Researcher: The target is the probable chromosome-partitioning protein ParB, from bacteria, with this sequence: MANSSKLGRGLDILLGQSTNNERPDNNLIMLGVNELQRGKFQPRDDFDPETLQELANSISAQGVIQPLVVRKITYDKYEVIAGERRWRAAKIAGLKEVPVIVRKIDDQVALAIGLIENIQRESLTPLEEAKALTQLIEDFKMTHEEVATVVGRSRSSVSNLIRLLQLSDDVKSLLSSGKIEMGHGRTLLSLNLEQQLEAANQVIKKSLSVRQTEELVKRILNPKPVKSTAVDPHIKTLSDTLSKRLNSKTEIKGDNDKGRIVIHYQSKDEFNAILKHIQ
The starting binder, a 69-residue minibinder, reads: MSKREKIIYEIFFVAFKRQFDEAMSEAELNGGNSEIWKIYIEFLKELFNYDLEKMIKLFKKMIELIKKQ

Computed backbone of the complex, before any changes:
């Protein structure tokens, strides 16, 4: 038996399990290269033929040193879990056997891996990705950080994607059709469901940027009293008349019933002149 | 270790299988480069507990070392 157990023992340790003291001798064995088959969750065959041939040349000289990881399918067939490049290079090199570690993979783990690989390889929309990430969290009890790690994203990116699922169905439809972008959708999340659709329609109609959408949302959440650009013509006339009479910029804030008059002065002489008019 | 932790550990192992395979293939191409091999063994020795950030840091270090060659 080749002393390749350093890697095999390392894998056992990585799985959170000390070396199995009652392990059958069948965990690390030699299997025929034709007893192995491609795993159903393996990526498509995209190995560079030149680098694969280089690996085959090395394997021809030295054999496969680190064992493959496989699982049993039937009596005489095993599926490659890890080591597909080395398996194919071993076949090119003409090896009859390769060292393997036979592992049982829980069916739930296999399902999770299939989902993870779909997330990583497909051109998913943000909502499709959010749904798949949520499935990982819910079906496998993973945290956002754990999911982020296995899909190669930041934790905040995962959280932001998942939050998109809280958008109204109408806004989700706009996002799926590409009429608004992910950044728009994320900004709209602070609005209630009815406000979301109204704001999203304005984003489309006015072709708003994400930043402009942020400003729109702020205005909806914290409406300022409308400073009417249609200033009451009577108040404007009075303000202009007072400004002329006082020879100072004068503003009237309010209406005839309730308000204040603001008179701007920049010198003591202006101040005294204003006071003379009030007397 | 809890049932959840065991399942998550298995998911992490299989999810990183591609990176493991790439690292091992590069080590074999380099004639079993002892520096890369030592880091890989250290990764396996240090990373047998559930510690997601430590596992990723050591694994990324190994991959970057392989790329530098």
């Amino acid at each position: 038996m080749a002393n390749s157990s350093k890697l095999g023992r390392g894998l056992d340790i990585l799985l959170g399990q000390s070396t199995n003291n009652e392990r059958p001798d069948n965990n690390l064995i030699m299997l025929g290269v034709n007893e192995l088959q491609r795993g159903k969750f393996q990526p498509r065959d995209d190995f560079d033929p030149e680098t694969l041939q280089e690996l085959a040349n090395s394997i021809s000289a030295q054999g496969v040193i680190q064992p493959l990881v496989v699982r049993k399918i039937t009596y005489d067939k095993y599926e490659v879990i890890a080591g597909e490049r080395r398996w194919r290079a071993a076949k090119i090199a003409g090896l009859k056997e390769v060292p393997v570690i036979v592992r049982k993979i829980d069916d739930q783990v296999a399902l999770a891996i299939g989902l993870i690989e779909n997330i990583q390889r497909e051109s998913l929309t943000p909502l499709e990705e959010a749904k798949a990430l949520t499935q990982l969290i819910e079906d496998f009890k993973m945290t956002h950080e754990e999911v982020a790690t296995v899909v190669g994203r930041s934790r905040s990116s995962v959280s932001n994607l998942i939050r998109l699922l809280q958008l109204s169905d109408d806004v989700k439809s706009l996002l799926s059709s590409g009429k608004i972008e992910m950044g728009h959708g994320r900004t709209l999340l602070s609005l209630n469901l009815e406000q979301q659709l109204e704001a999203a329609n304005q984003v489309i109609k006015k072709s708003l940027s994400v930043r402009q959408t942020e400003e729109l949302v702020k205005r909806i959440l914290n409406p300022k009293p409308v400073k009417s650009t249609a200033v009451d013509p009577h108040i404007k006339t009075l303000s202009d008349t007072l400004s002329k009479r006082l020879n100072s910029k004068t503003e009237i804030k309010g209406d005839n019933d309730k308000g204040r008059i603001v008179i701007h002065y920049q010198s003591k002489d202006e101040f005294n002149a204003i006071l003379k008019h009030i007397q | 270790m809890s049932k959840r932790e065991k399942i998550i550990y298995e998911i992490f192992f299989v999810a990183f299988k591609r990176q493991f395979d790439e690292a091992m293939s590069e080590a074999e191409l380099n004639g079993g480069n002892s520096e890369i091999w030592k880091i890989y063994i250290e990764f396996l020795k240090e990373l047998f507990n559930y510690d997601l950030e430590k596992m990723i840091k050591l694994f990324k270090k190994m991959i970057e070392l392989i790329k530098k060659q």
Every structure and every binding effect discussed here is computed, and nothing has been measured. First mutant: R4->K + Y40->F. R4 is in the binder's first helix, Y40 in its third. Would you keep it or drop it?

Modeller: Drop it; predicted binding suffers. In the baseline, R4 forms a salt bridge with the target's E146 and reaches K141, including a hydrogen bond to its backbone. Y40 only grazes the target's L7. In the mutant, neither K4 nor F40 can be placed reliably. Lysine keeps the positive charge of arginine, so charge alone doesn't account for the drop, and the pair can't say which swap is responsible. The baseline stays the starting design.

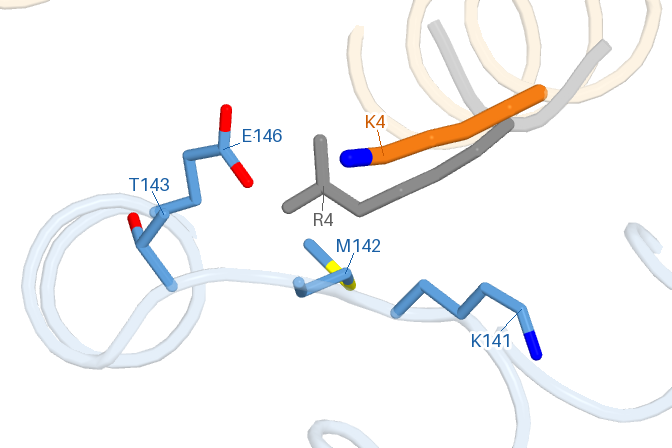
Close-up of R4->K, with the old side chain in gray, the new one in orange and target residues K141, M142, T143 and E146 in blue. These views use one predicted model apiece and draw its polar contacts as dashes; the text follows the consensus of the predictions, so the two can differ.

Researcher: Take Y40->F alone, on the same baseline. Does this mutant show enhanced affinity?

Modeller: No, the predicted affinity is comparable. The swap removes only the hydroxyl and keeps the aromatic ring. Y40 has little more than a glancing contact with the target's L7, and F40 has no lasting one. With so little at stake, a flat result is plausible. It also suggests that the previous drop came from R4->K, or from the two swaps acting together. The baseline is unchanged.

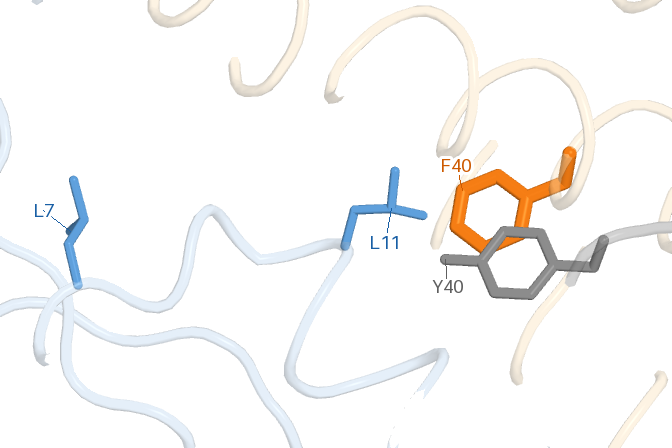
Close-up of Y40->F, with target residues L7 and L11.

Researcher: Back to position 4, now with R4->Q. Is this mutant predicted to be the better binder?

Modeller: No, it is predicted to be comparable. Glutamine is polar but uncharged, so it cannot form the salt bridge that R4 makes with the target's E146, and its own position is uncertain in the model. Since losing the charge costs nothing noticeable, that salt bridge seems to contribute little to the prediction. Why R4->K + Y40->F did worse is left unexplained by the contacts. R4 stays in the baseline.

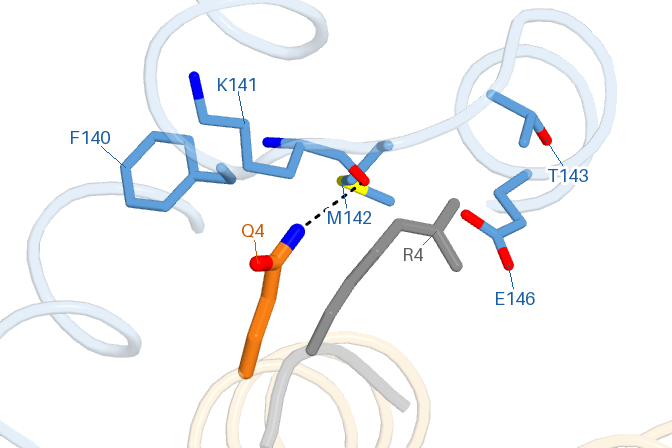
Close-up of R4->Q, with target residues F140, K141, M142, T143 and E146.

Researcher: Next is K17->Y, further along helix 1. How would it change the interaction with the target?

Modeller: It would strengthen it, by a large predicted margin. K17 lies against the target's I81 and A82, two nonpolar strand residues. Y17 lies against V69 and A82 instead. The binder's pose also shifts: R18 now reaches A82 and I113 and hydrogen-bonds to the backbone of I81, while F16 loses T149. A likely reason is that an aromatic ring suits this nonpolar patch better than a charged lysine does. K17->Y is carried forward into the baseline.

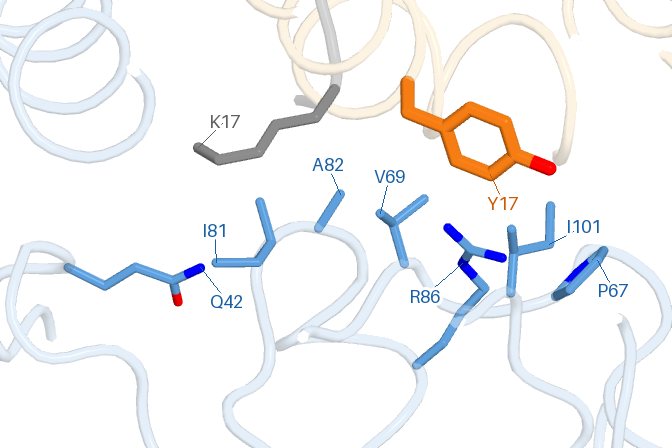
Close-up of K17->Y, with target residues Q42, P67, V69, I81, A82, R86 and I101.

Researcher: On that new baseline, consider F48->M, in the loop after helix 3. Does the mutant gain or lose affinity for the target?

Modeller: It is predicted to lose affinity. F48 sits at the edge of the interface, lightly touching the target's L14 and N26, and M48 holds no steady contact there. Away from the swap, binder Q19 loses a hydrogen bond to the target's Q120. Methionine is nonpolar too, but it lacks the aromatic ring, which may be what this spot misses. F48 stays.

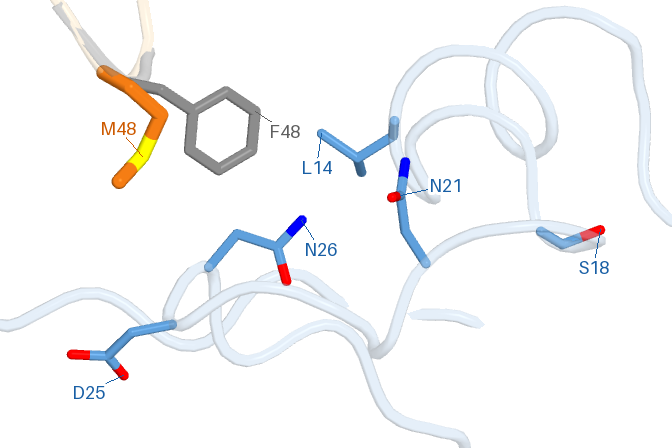
Close-up of F48->M, with target residues L14, S18, N21, D25 and N26.

Researcher: Now F12->M + Y50->S, one swap in helix 1 and one in the loop where F48 also sits. Keep or drop?

Modeller: Drop it; predicted binding suffers badly. F12 lies against the target's E146, T149 and V150, and M12 keeps only E146 and V150. Y50 brushes the target's R103, while S50 has no stable contact. Elsewhere, Y17 loses A82 and K60 loses T149. Replacing an aromatic ring with a flexible chain at position 12 may matter, but two swaps were made, so the blame can't be assigned yet. Both residues stay as they were.

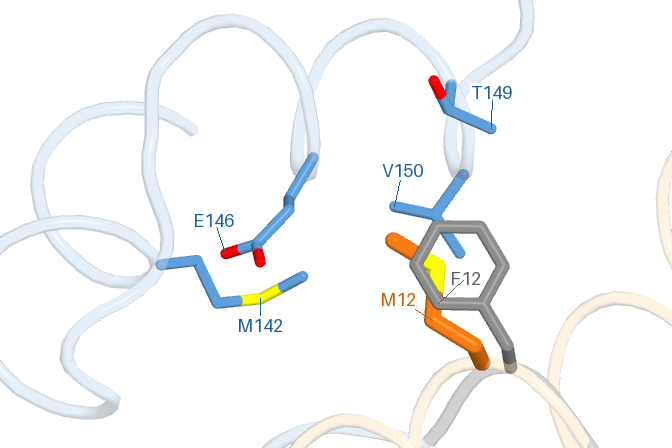
Close-up of F12->M, with target residues M142, E146, T149 and V150.

Researcher: What about R18->K, right beside Y17? Does that mutant show enhanced affinity over the baseline?

Modeller: No, predicted affinity is comparable. R18 forms a salt bridge with the target's E117, hydrogen-bonds to the backbone of I81, and lies against A82 and I113. K18 does all of this as well. Both side chains are long and positively charged, which probably explains the match. The hydrogen bond from Q19 to the target's Q120 disappears here too, at no visible cost, so its loss is a weak explanation for the F48->M result. R18 stays.

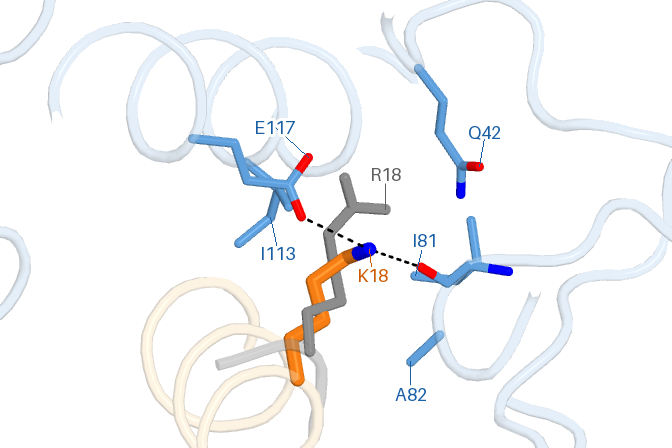
Close-up of R18->K, with target residues Q42, I81, A82, I113 and E117.

Researcher: F12->L + A15->L puts two leucines in helix 1. Is that mutant predicted to be the better binder?

Modeller: No, it is predicted to be worse. L12 keeps only a faint contact with the target's V150, where F12 also covers E146 and T149. L15 does gain ground, reaching I116 and V150, where the small A15 had only light contacts. Around them, R18 loses I113 and I11 trades M142 for I113. The extra nonpolar contact from L15 doesn't make up the difference, perhaps because position 12 has lost its aromatic ring. The two effects aren't separated, and the baseline stands.

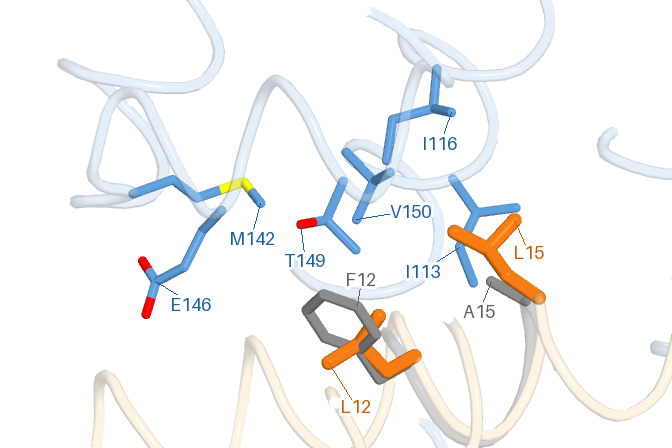
Close-up of F12->L + A15->L, with target residues I113, I116, M142, E146, T149 and V150.

Researcher: Then L47->A, at the end of helix 3. How would it change the interaction?

Modeller: It likely wouldn't change it, according to the prediction. L47 meets the target through its backbone, which hydrogen-bonds to N26; in the mutant, the backbone of A47 bonds to R103 instead. Binder E22 also picks up a salt bridge with the target's R121. A backbone contact depends less on the side chain, which may be why trimming leucine to alanine is tolerated. L47 stays.

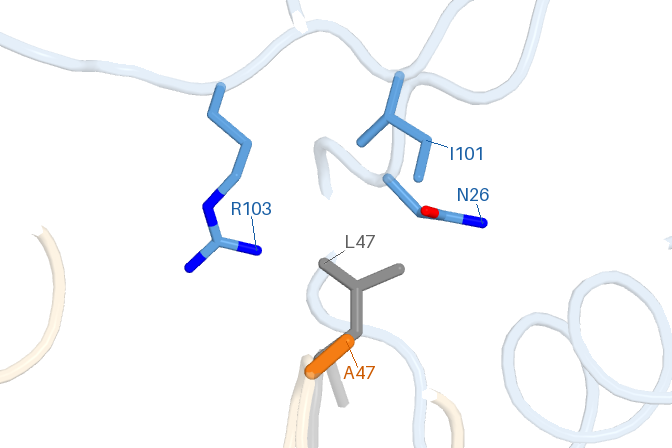
Close-up of L47->A, with target residues N26, I101 and R103.

Researcher: Try E10->D + M24->F, the first in helix 1 and the second in the loop that follows it. Does the mutant gain or lose affinity?

Modeller: It is predicted to gain affinity, a plain improvement. D10 repeats what E10 did: a salt bridge with the target's R103 and contact with V109. M24 touches Q66 only faintly, and F24 has no lasting contact. The visible gains are elsewhere, with R18 hydrogen-bonding to the backbone of F41 and I11 moving from M142 to F140. The direct contacts don't show which swap helps, so the credit stays shared. Both are carried forward, alongside Y17.

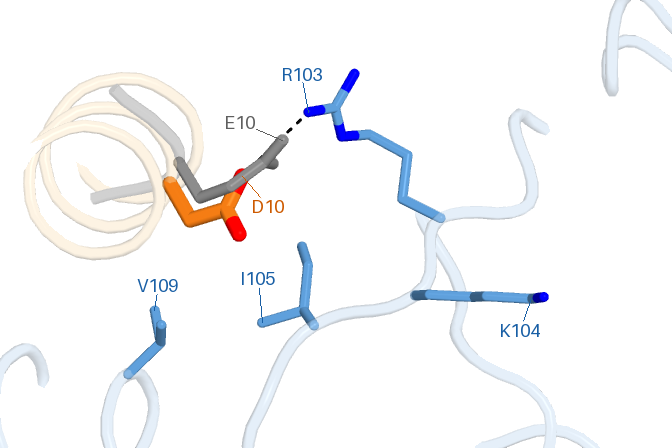
Close-up of E10->D, with target residues R103, K104, I105 and V109.

Researcher: With that as the baseline, take I41->L + Y50->S. Keep or drop?

Modeller: Either way; predicted binding doesn't shift. I41, in helix 3, rests against the target's G10, while L41 reaches L14 instead. Y50 now has a hydrogen bond and close contact with the target's R103, and S50 loses both. Leucine and isoleucine are similar in size and equally nonpolar, so an even trade at position 41 is reasonable. The baseline remains.

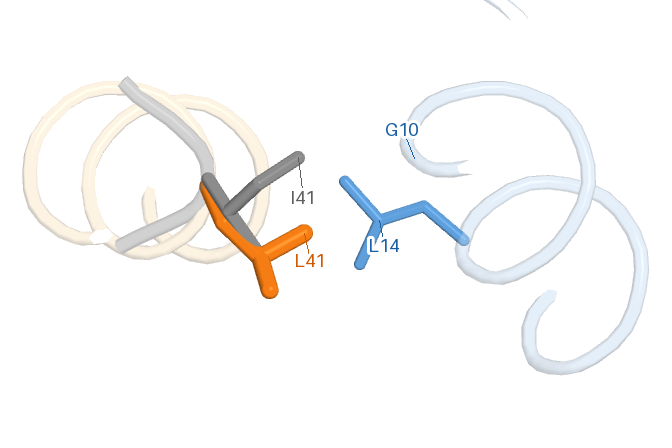
Close-up of I41->L, with target residues G10 and L14.

Researcher: I7->F + I41->L changes helix 1 and helix 3 together. Does it show enhanced affinity?

Modeller: No, predicted affinity is strongly diminished. I7 lightly touches the target's Q108 and V109. F7 presses against both and adds F140, yet other contacts are lost: R4 leaves K141, Y17 leaves A82 and I11 leaves F140. One inference is that the bulkier phenylalanine disturbs its neighbors more than it helps. L41 has no steady contact here, so the pair alone doesn't settle the cause. Neither swap is adopted.

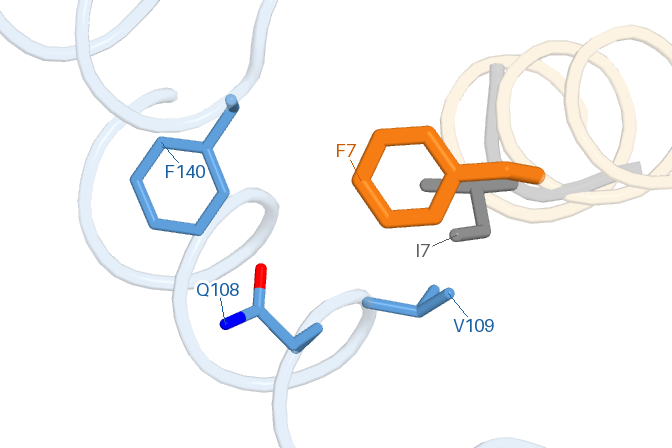
Close-up of I7->F, with target residues Q108, V109 and F140.

Researcher: And I7->F + Y40->H? Is that mutant predicted to be the better binder?

Modeller: No, it is predicted to be worse. F7 makes the same new contacts with Q108, V109 and F140, and again R4 loses K141 and I11 loses F140. Y17 also gives up its hydrogen bond to the backbone of P67. At position 40, tyrosine touches L7 and Q66, while the more polar histidine keeps only Q66. The crowding idea for F7 still fits, though H40 may contribute. The baseline holds.

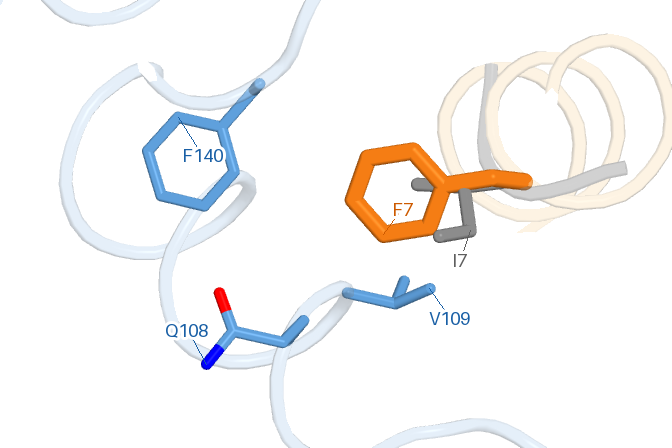
Close-up of I7->F, with target residues Q108, V109 and F140.

Researcher: F12->M + Y40->H returns to two positions already seen. How would it change the interaction?

Modeller: It would weaken it, by prediction. M12 keeps all three of F12's target contacts, E146, T149 and V150, so a contact list alone doesn't explain the loss. The missing aromatic ring is one possible reason. H40 again loses L7, and I41 loses G10. Position 12 has not been tested alone, so this remains a shared result. F12 and Y40 stay.

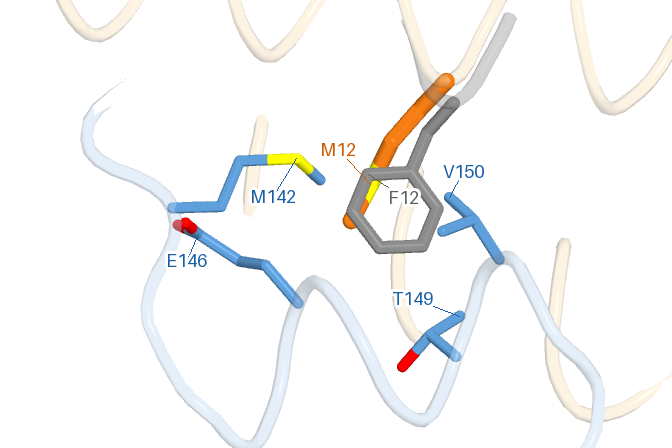
Close-up of F12->M, with target residues M142, E146, T149 and V150.

Researcher: K38->D reverses a charge in helix 3. Does the mutant gain or lose affinity?

Modeller: Neither; predicted affinity is unchanged. K38 has no steady contact with the target, and D38 has none either. Even a reversed charge seems to matter little at a position this far from the interface. K38 stays.

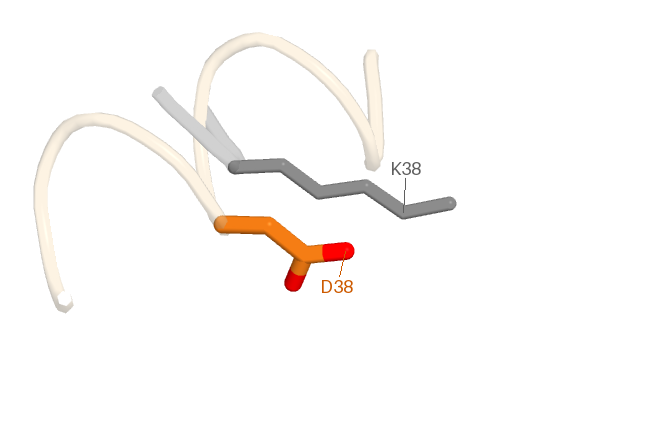
Close-up of K38->D, where no target residue is close enough to be drawn.

Researcher: Y50->S by itself, then. Keep or drop?

Modeller: Either way; predicted binding doesn't shift. S50 loses the hydrogen bond and the contact that Y50 makes with the target's R103, and I41 loses G10. Still, the prediction holds level, so the Y50 contact appears dispensable. That makes F12->M, alone or in combination, the likelier source of the large loss seen when these two were swapped together, although that was on an earlier baseline. Y50 stays.

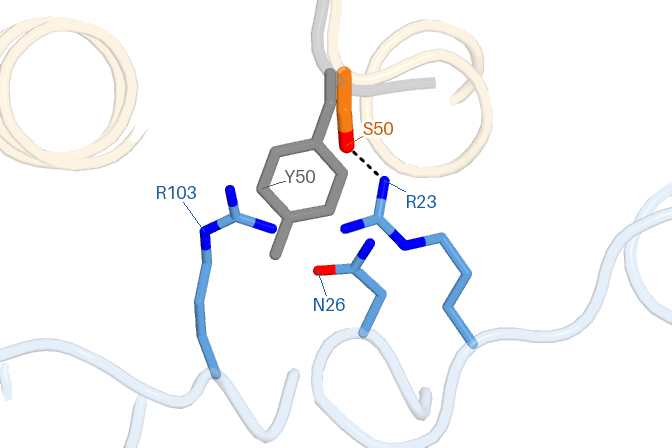
Close-up of Y50->S, with target residues R23, N26 and R103.

Researcher: And I41->L by itself: enhanced affinity over the baseline?

Modeller: No, comparable by prediction. L41 touches the target's G10 only lightly, where I41 rests firmly against it, and D21 gains a hydrogen bond to Q66. Swapping one nonpolar side chain for another of similar size makes little difference here. It also points to I7->F, alone or in combination, behind the large loss of I7->F + I41->L. I41 stays.

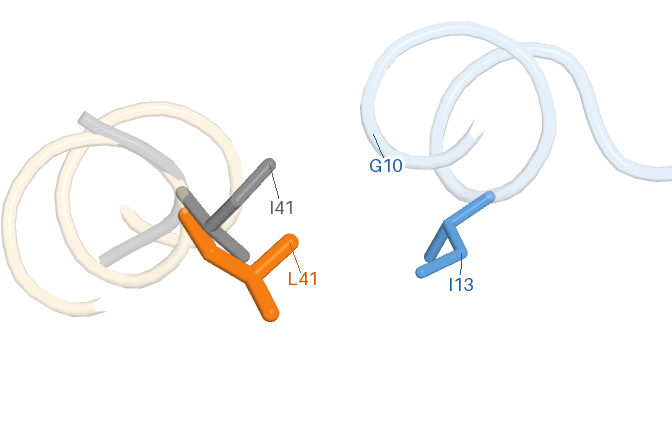
Close-up of I41->L, with target residues G10 and I13.

Researcher: Which design ends up as the overall best, and what does this target want from a binder?

Modeller: The best is the starting design plus K17->Y, E10->D and M24->F, predicted to bind far better than the start: MSKREKIIYDIFFVAFYRQFDEAFSEAELNGGNSEIWKIYIEFLKELFNYDLEKMIKLFKKMIELIKKQ

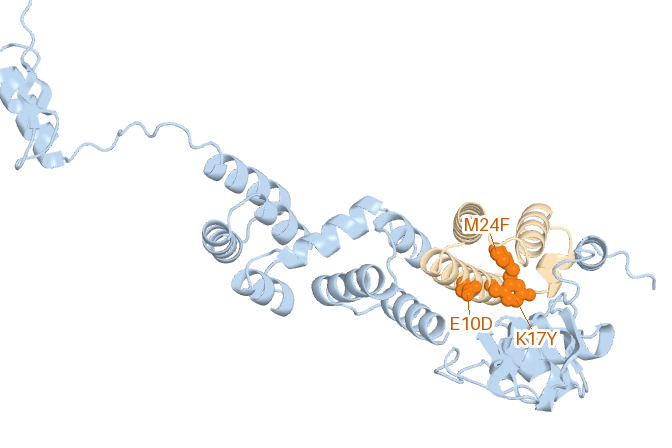
The whole final complex, with the target in pale blue, the binder in pale orange and the side chains that differ from the start as orange spheres.

Modeller: The predictions favor a first helix that carries most of the interface. Position 17 wants an aromatic side chain against the target's V69 and A82; K17->Y is the clearest single gain. Position 12 also seems to want its phenylalanine, beside E146, T149 and V150, since every mutant with methionine or leucine there does worse, though always with a second swap. Position 18 wants a long, positively charged side chain near E117, and arginine and lysine serve equally well.

An acidic residue at position 10 pairs with R103. Aspartate is in the best design, but its benefit is not separated from that of F24. At position 7, the modest isoleucine looks safer than phenylalanine, which appears only in losing pairs. In the loop after helix 3, F48 is preferred to methionine.

Other positions are more forgiving. Isoleucine and leucine are interchangeable at 41, alanine is tolerated at 47, serine at 50 and aspartate at 38. Phenylalanine is tolerated at 40, while histidine there remains unresolved. At position 4, glutamine matches arginine, but lysine was seen only in a weaker pair.

So the advice is to keep the aromatic residues at 12, 17 and 48, keep the charges at 10 and 18 matched to the target, and avoid extra bulk at 7. More contacts don't guarantee a better prediction: F7 adds several and still comes with a loss.